The target is an archaeal DUF2110 family protein, possibly a single domain of it.

Target sequence: MTSNQYVAIAWEGSREESLPLQAILRTEGYVFTVEENEDFISIEVQIENESIRQLRDDVDALLVHFSSLED

Starting antibody Fv, numbered sequentially along each chain: VH: EVQLVQSGAEVKKPGASVKVSCKASGYTFSPDFFYWVRQAPGQGLEWIGEIFPGNGLTNFNEKFKSRATLTVDTSTSTAYLELSSLRSEDTAVYYCARGVGMQYWGQGTLVTVSS VL: DIQMTQSPSSLSASVGDRVTITCKASQNIGSYLAWFQQKPGKAPKGLIYSASTLHSGVPSRFSGSGSGTDFTLTISSLQPEDFATYYCQQSDSDTLTFGQGTKVEIK

All structures and binding effects described here are computed, and none has been measured.

## Step 1: Light-chain L96M

Light-chain L96, in CDR-L3, rests against target helix residue R56. With L96M, predicted binding is essentially unchanged. Methionine keeps that contact, suggesting that either nonpolar side chain can flank the arginine. The starting design remains the reference, the best design so far.

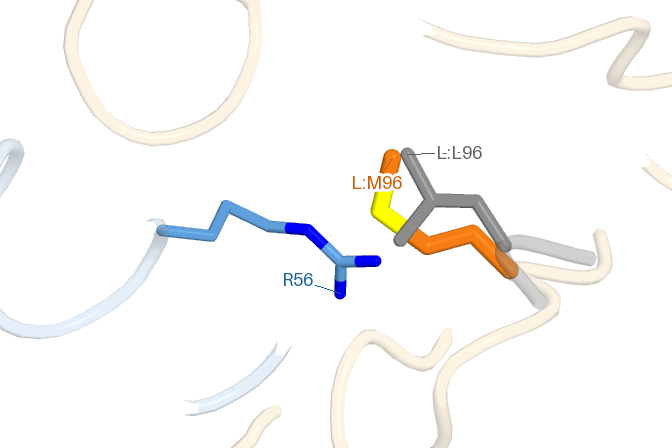
Light-chain L96M beside target R56, with the old side chain gray, the new one orange and target residues blue. These views use one predicted model apiece and draw its polar contacts as dashes; a bond that most other predictions lack is treated as absent in the text.

## Step 2: Light-chain S93D

S93D replaces a CDR-L3 serine whose backbone hydrogen-bonds to target R56. Predicted affinity holds about level, and the reference stays. The bond survives, as expected when it needs no side-chain atoms.

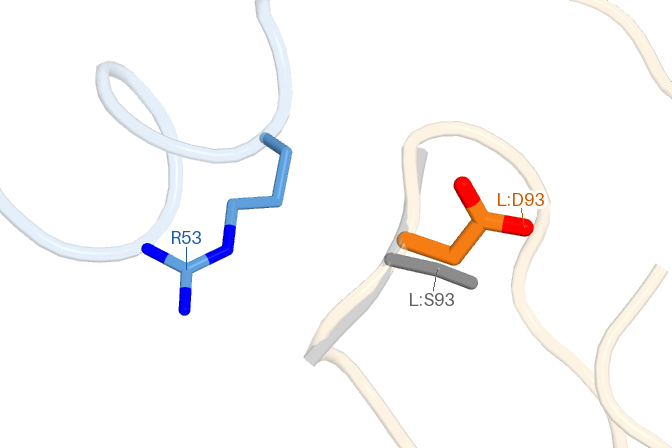
Light-chain S93D near target R53.

## Step 3: Heavy-chain L57F

Heavy-chain L57, in CDR-H2, touches target Q5 and I52. L57F is predicted to diminish binding and is dropped. The ring additionally reaches target V7 and L55, but heavy-chain F33 and E50 lose target I52, and heavy-chain Y35 loses target R56. Its bulk probably disturbs the neighboring packing.

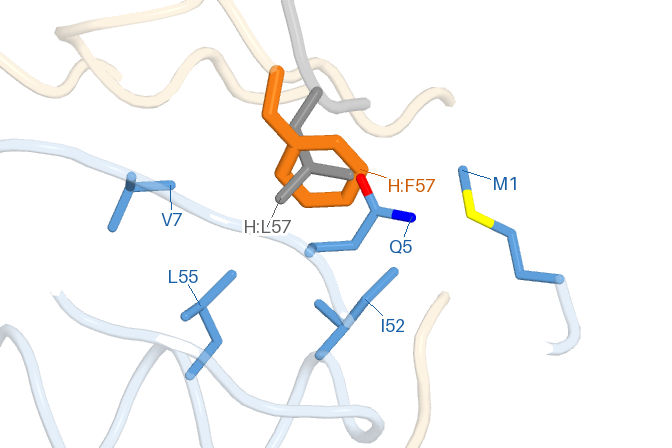
Heavy-chain L57F with target M1, Q5, V7, I52 and L55.

## Step 4: Heavy-chain V100L

V100L lengthens a CDR-H3 side chain lying against target D60, L63 and V64. Predicted affinity falls, so valine stays. Both the leucine and heavy-chain D32 lose target L63, and heavy-chain N55 loses its hydrogen bond to the target Y6 backbone. In this setting, leucine seems to unsettle the surrounding fit.

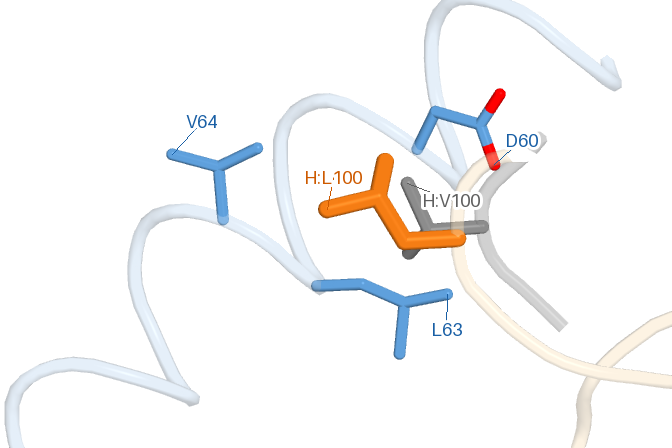
Heavy-chain V100L with target D60, L63 and V64.

## Step 5: Heavy-chain F29Y

Heavy-chain F29, in CDR-H1, meets target W11, L63 and F66; F29Y adds a hydroxyl to its ring. Predicted binding is improved, and this becomes the reference. Tyrosine trades target W11 for I9, which heavy-chain F52 now also touches. With no new hydrogen bond apparent, better seating on this hydrophobic patch is the likely cause.

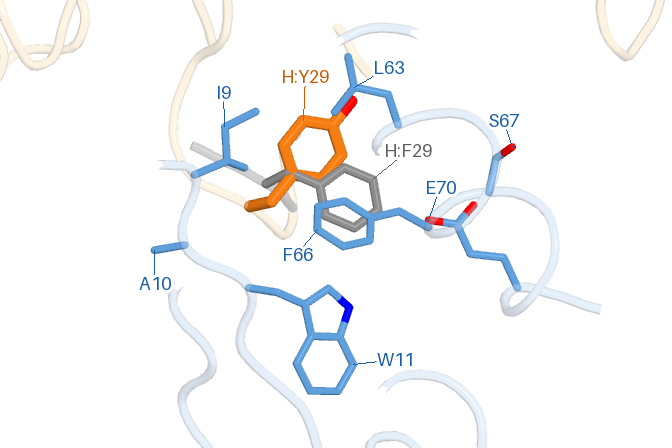
Heavy-chain F29Y with target I9, W11, L63 and F66.

## Step 6: Heavy-chain S30Y, F33M, E50Q; light-chain S93Y

These replacements alter heavy-chain S30, hydrogen-bonded to target A10; heavy-chain F33, against target I52, R56 and V59; heavy-chain E50, salt-bridged to target R56; and light-chain S93, backbone-bonded to that arginine. Predicted affinity falls sharply, and the set is discarded. Methionine retains only target R56, and neutral glutamine cannot form the salt bridge. Both losses are plausible causes, though neither is isolated.

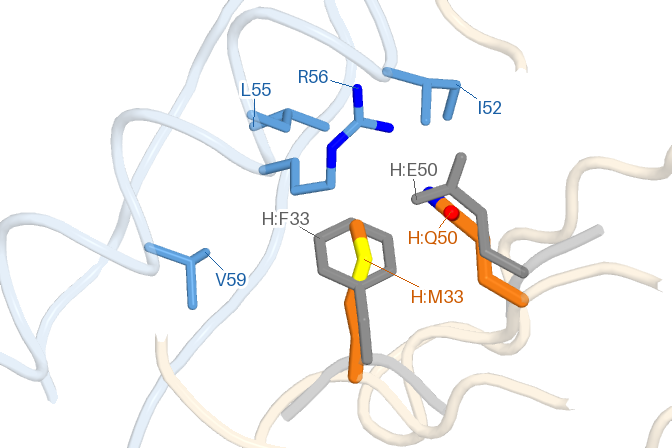
Heavy-chain F33M and E50Q with target I52, L55, R56 and V59.

## Step 7: Heavy-chain F52K

F52K puts a charge in CDR-H2, where phenylalanine covers target strand residues V7, A8 and I9. Predicted binding is greatly reduced, leaving the reference in place. Lysine hydrogen-bonds to the target A8 backbone, but both it and heavy-chain Y29 lose target I9. That bond probably cannot repay placing a charge against a nonpolar surface.

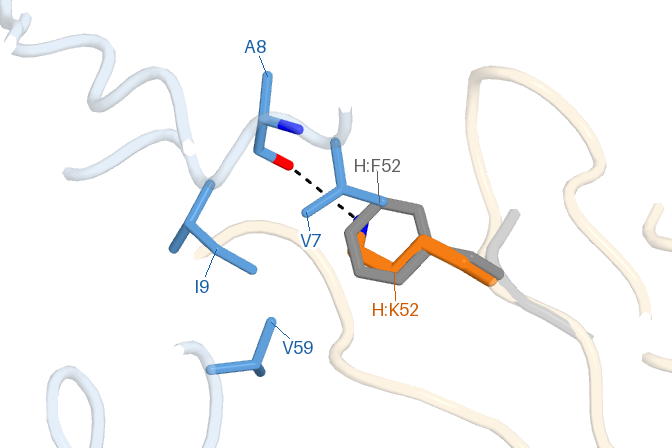
Heavy-chain F52K with target V7, A8, I9 and V59.

## Step 8: Light-chain S93T

S93T adds a methyl group to the serine that holds target R56 through its backbone. Predicted affinity scarcely moves, and serine is retained. The bond again persists, suggesting that this side chain matters little.

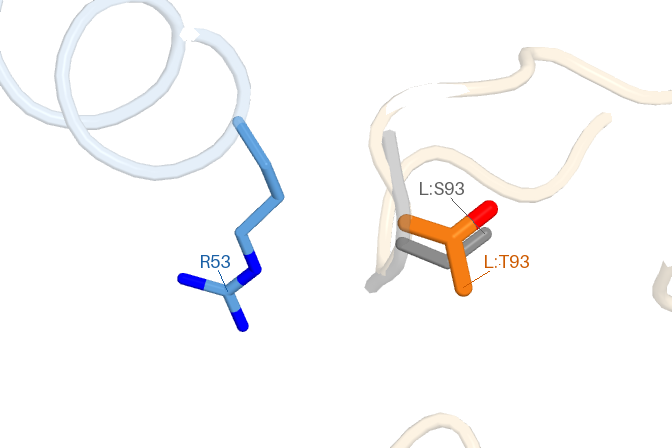
Light-chain S93T near target R53.

## Step 9: Heavy-chain S30N, F52W, L57S; light-chain S93A

In the reference, heavy-chain S30 bonds to target A10, heavy-chain F52 covers target V7 to I9, heavy-chain L57 touches target Q5 and I52, and light-chain S93 bonds to target R56. With all four replaced, predicted affinity is lower, and none is kept. Tryptophan leaves the strand for target I52 and L55, while the new serine only grazes target Q5. Lost strand packing may contribute.

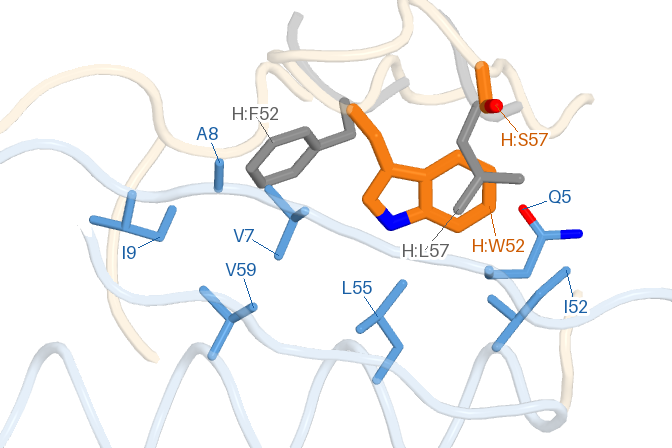
Heavy-chain F52W and L57S with target Q5, V7, I9, I52 and L55.

## Step 10: Heavy-chain L57I

L57I moves the branch point of the side chain touching target Q5 and I52. Predicted affinity rises, making this the reference. Isoleucine only brushes target V7, N49, I52 and L55. Heavy-chain P31 gains target I9 and heavy-chain F52 gains target V59, while heavy-chain Y29 and S30 give up some contacts. The benefit may be indirect; the contacts do not clearly explain it.

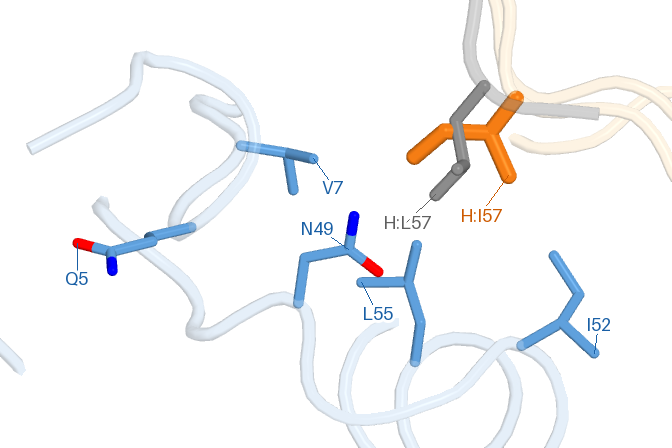
Heavy-chain L57I with target Q5, V7, N49, I52 and L55.

## Step 11: Heavy-chain Y29R, S30H, F33L, G99D

Heavy-chain Y29 lies against target L63 and F66, and heavy-chain S30 pairs backbones with target A10. Heavy-chain F33 spans target I52, L55, R56 and V59, while heavy-chain G99 skims target D60. Together the replacements are predicted to diminish binding severely and are rejected. Arginine gains a salt bridge to target E70 but loses L63, the backbone pairing disappears, and leucine makes only faint contact. Thinner packing and a new acid near target D60 could both be costly.

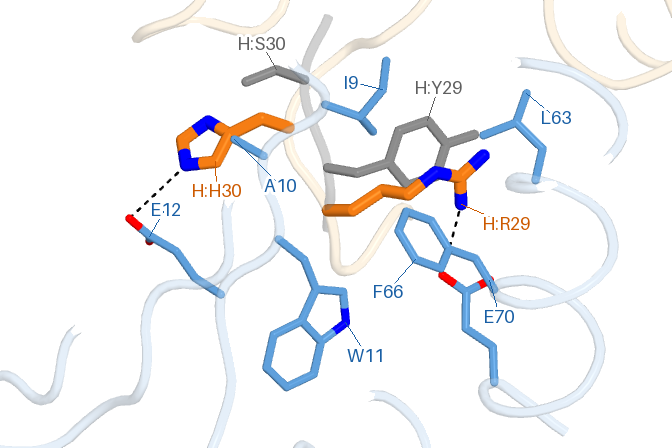
Heavy-chain Y29R and S30H with target A10, W11, L63, F66 and E70.

## Step 12: Heavy-chain Y29R, F33Y, Y35L; light-chain S56A

Here heavy-chain Y29 starts against target L63 and F66, heavy-chain F33 and Y35 flank target R56, and light-chain S56 grazes target D71. Predicted affinity is much lower, so the reference stands. The pose shifts: arginine leaves the helix and salt-bridges to target E17, the new tyrosine hydrogen-bonds to target D60, and leucine and alanine make no lasting contact. The added polar bonds apparently fail to offset the lost packing.

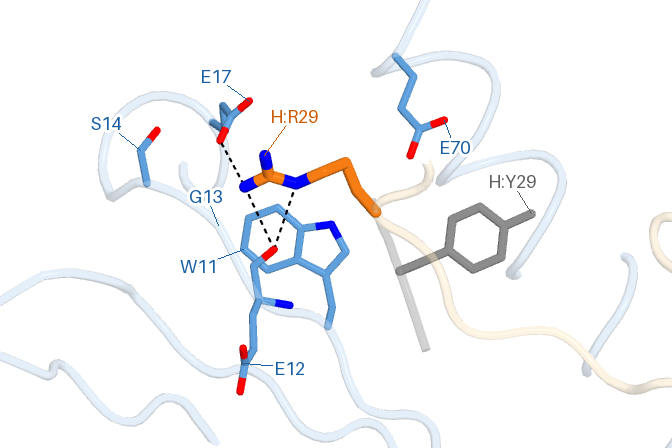
Heavy-chain Y29R with target W11, E12 and E17, the old binder overlaid on the new pose.

## Step 13: Heavy-chain E50W, I57N; light-chain S91D, D94L

Target R56 is held by the heavy-chain E50 salt bridge and the backbones of light-chain S91 and D94; heavy-chain I57 lightly touches the nonpolar patch around target I52. Replacing all four greatly reduces predicted binding, and the variant is set aside. The antibody adopts a different pose, with the new light-chain residues near target S51 and none of these bonds to R56 remaining. Dismantling that network is a likely cause.

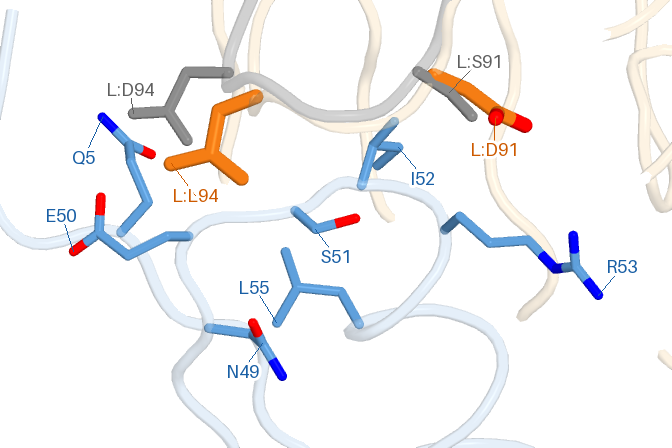
Light-chain D94L and S91D with target Q5, E50, S51 and R53, the old binder overlaid on the new pose.

## Step 14: Heavy-chain P31F

P31F exchanges a CDR-H1 proline touching target I9 for an aromatic residue. Predicted affinity drops steeply, and proline stays. The ring merely skims target A8 and I9, so the loop may lose proline's conformational restraint without gaining useful packing.

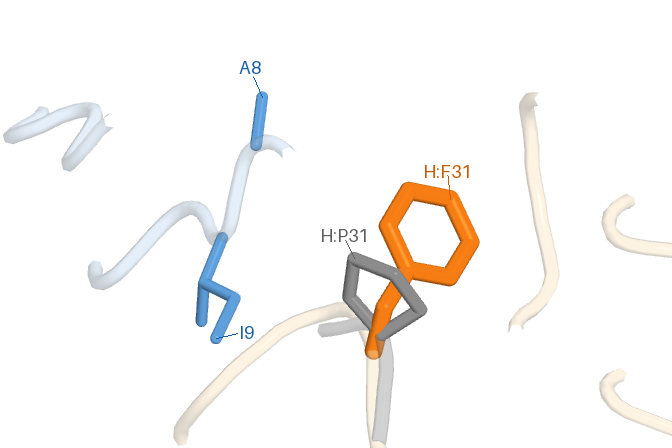
Heavy-chain P31F with target A8 and I9.

## Step 15: Heavy-chain P31F, F52L, G54Q, N55S

P31F, at the contact with target I9, now accompanies three CDR-H2 replacements. Heavy-chain F52 touches target V7, I9 and V59, heavy-chain G54 has no stable contact, and heavy-chain N55 brushes target Y6 and V7. The combination is predicted to boost binding and becomes the reference.

Heavy-chain F31 now nestles among target I9, V59, L62, L63 and F66, with heavy-chain L52 against target L55 and V59. Heavy-chain Q54 hydrogen-bonds to the target A10 backbone, which heavy-chain S30 releases. Since P31F alone is harmful, its effect depends on its companions. The smaller leucine may make room for the ring, although no variant tests that pair separately.

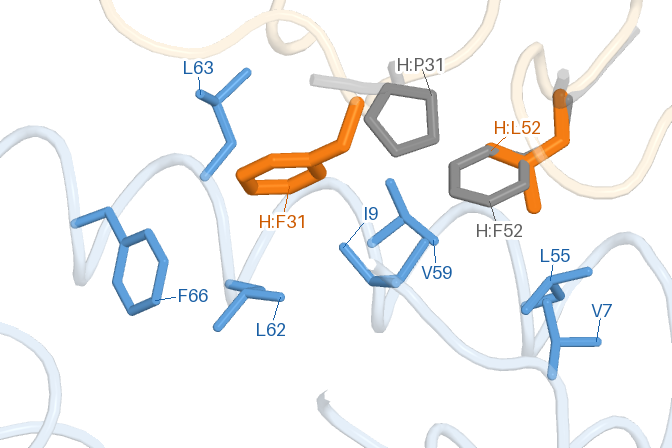
Heavy-chain P31F and F52L with target I9, L55, V59, L62, L63 and F66, the old binder overlaid on the new pose.

## Step 16: Heavy-chain V100L

V100L returns in the new reference, where valine still touches target D60, L63 and V64. Predicted binding is about the same, and valine is kept. Unlike in step 4, leucine preserves the contact with target L63, which may explain why it is now tolerated.

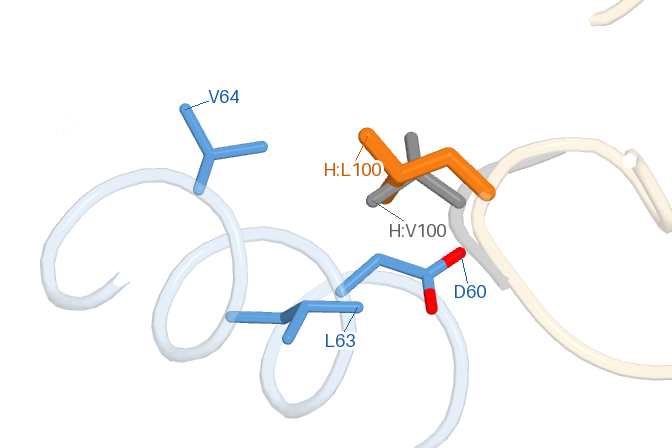
Heavy-chain V100L with target D60, L63 and V64.

## Step 17: Heavy-chain D32W, F33Y, E50R, N59Q

Heavy-chain D32 touches target L63, heavy-chain F33 covers target L55, R56 and V59, heavy-chain E50 pairs with target R56, and heavy-chain N59 meets target I52. With these replacements, predicted affinity is far lower, and the reference is retained. No reliable pose emerges, so new contacts cannot be assigned. Repulsion between the introduced arginine and target R56 is one possible cause.

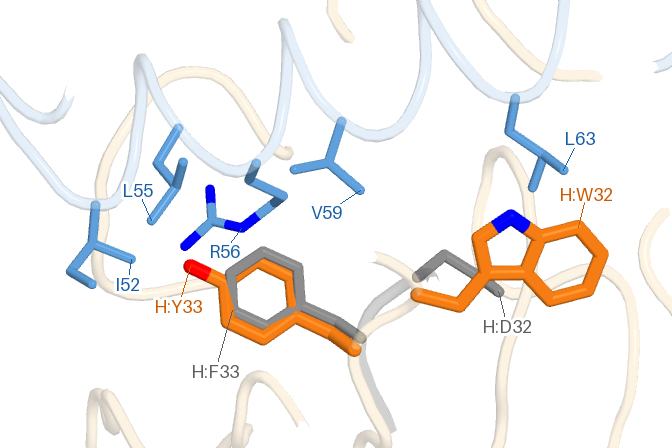
Heavy-chain F33Y and D32W with target I52, L55, R56, V59 and L63, the variant overlaid on the earlier pose.

## What the predictions favor

The best design comes from step 15 and carries heavy-chain F29Y, P31F, F52L, G54Q, N55S and L57I. Its interface is confidently modelled, and its predicted affinity is much higher than at the start.

Final sequence: VH: EVQLVQSGAEVKKPGASVKVSCKASGYTYSFDFFYWVRQAPGQGLEWIGEILPQSGITNFNEKFKSRATLTVDTSTSTAYLELSSLRSEDTAVYYCARGVGMQYWGQGTLVTVSS VL: DIQMTQSPSSLSASVGDRVTITCKASQNIGSYLAWFQQKPGKAPKGLIYSASTLHSGVPSRFSGSGSGTDFTLTISSLQPEDFATYYCQQSDSDTLTFGQGTKVEIK

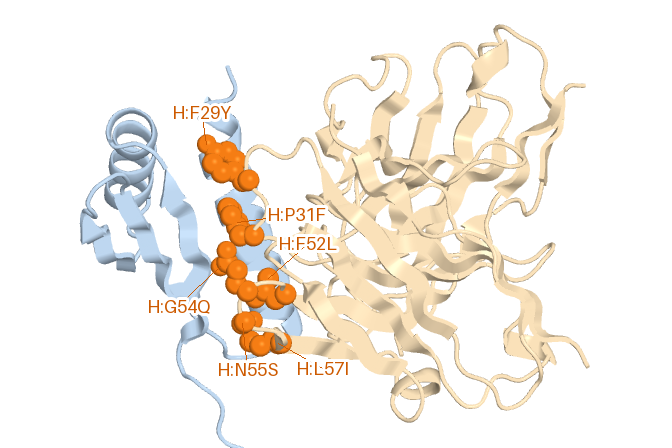
The final complex, with the target pale blue, the binder pale orange and changed side chains as orange spheres.

The predictions favor covering the hydrophobic surface between the target's strand and helix. Aromatic rings at heavy-chain 29 and 31 share target L63 and F66, with F33 beside them on target L55, R56 and V59. The ring at 31 is favored only alongside the remodelled CDR-H2, which has leucine at 52 and glutamine at 54. Isoleucine suits heavy-chain 57, and valine suffices at heavy-chain 100.

The polar anchor is target R56, held by acidic heavy-chain E50 and the CDR-L3 backbone. Nearby, light-chain D92 pairs with target R53, and light-chain Y32 hydrogen-bonds to target D57. Light-chain 93 tolerates aspartate or threonine, and light-chain 96 methionine, without predicted gain.

The predictions argue against lysine at heavy-chain 52, phenylalanine at heavy-chain 57, and P31F alone. Every variant that removes heavy-chain E50, F33 or Y29 also fares much worse, though always with other replacements present. Added polar bonds are not favored when they cost nonpolar packing.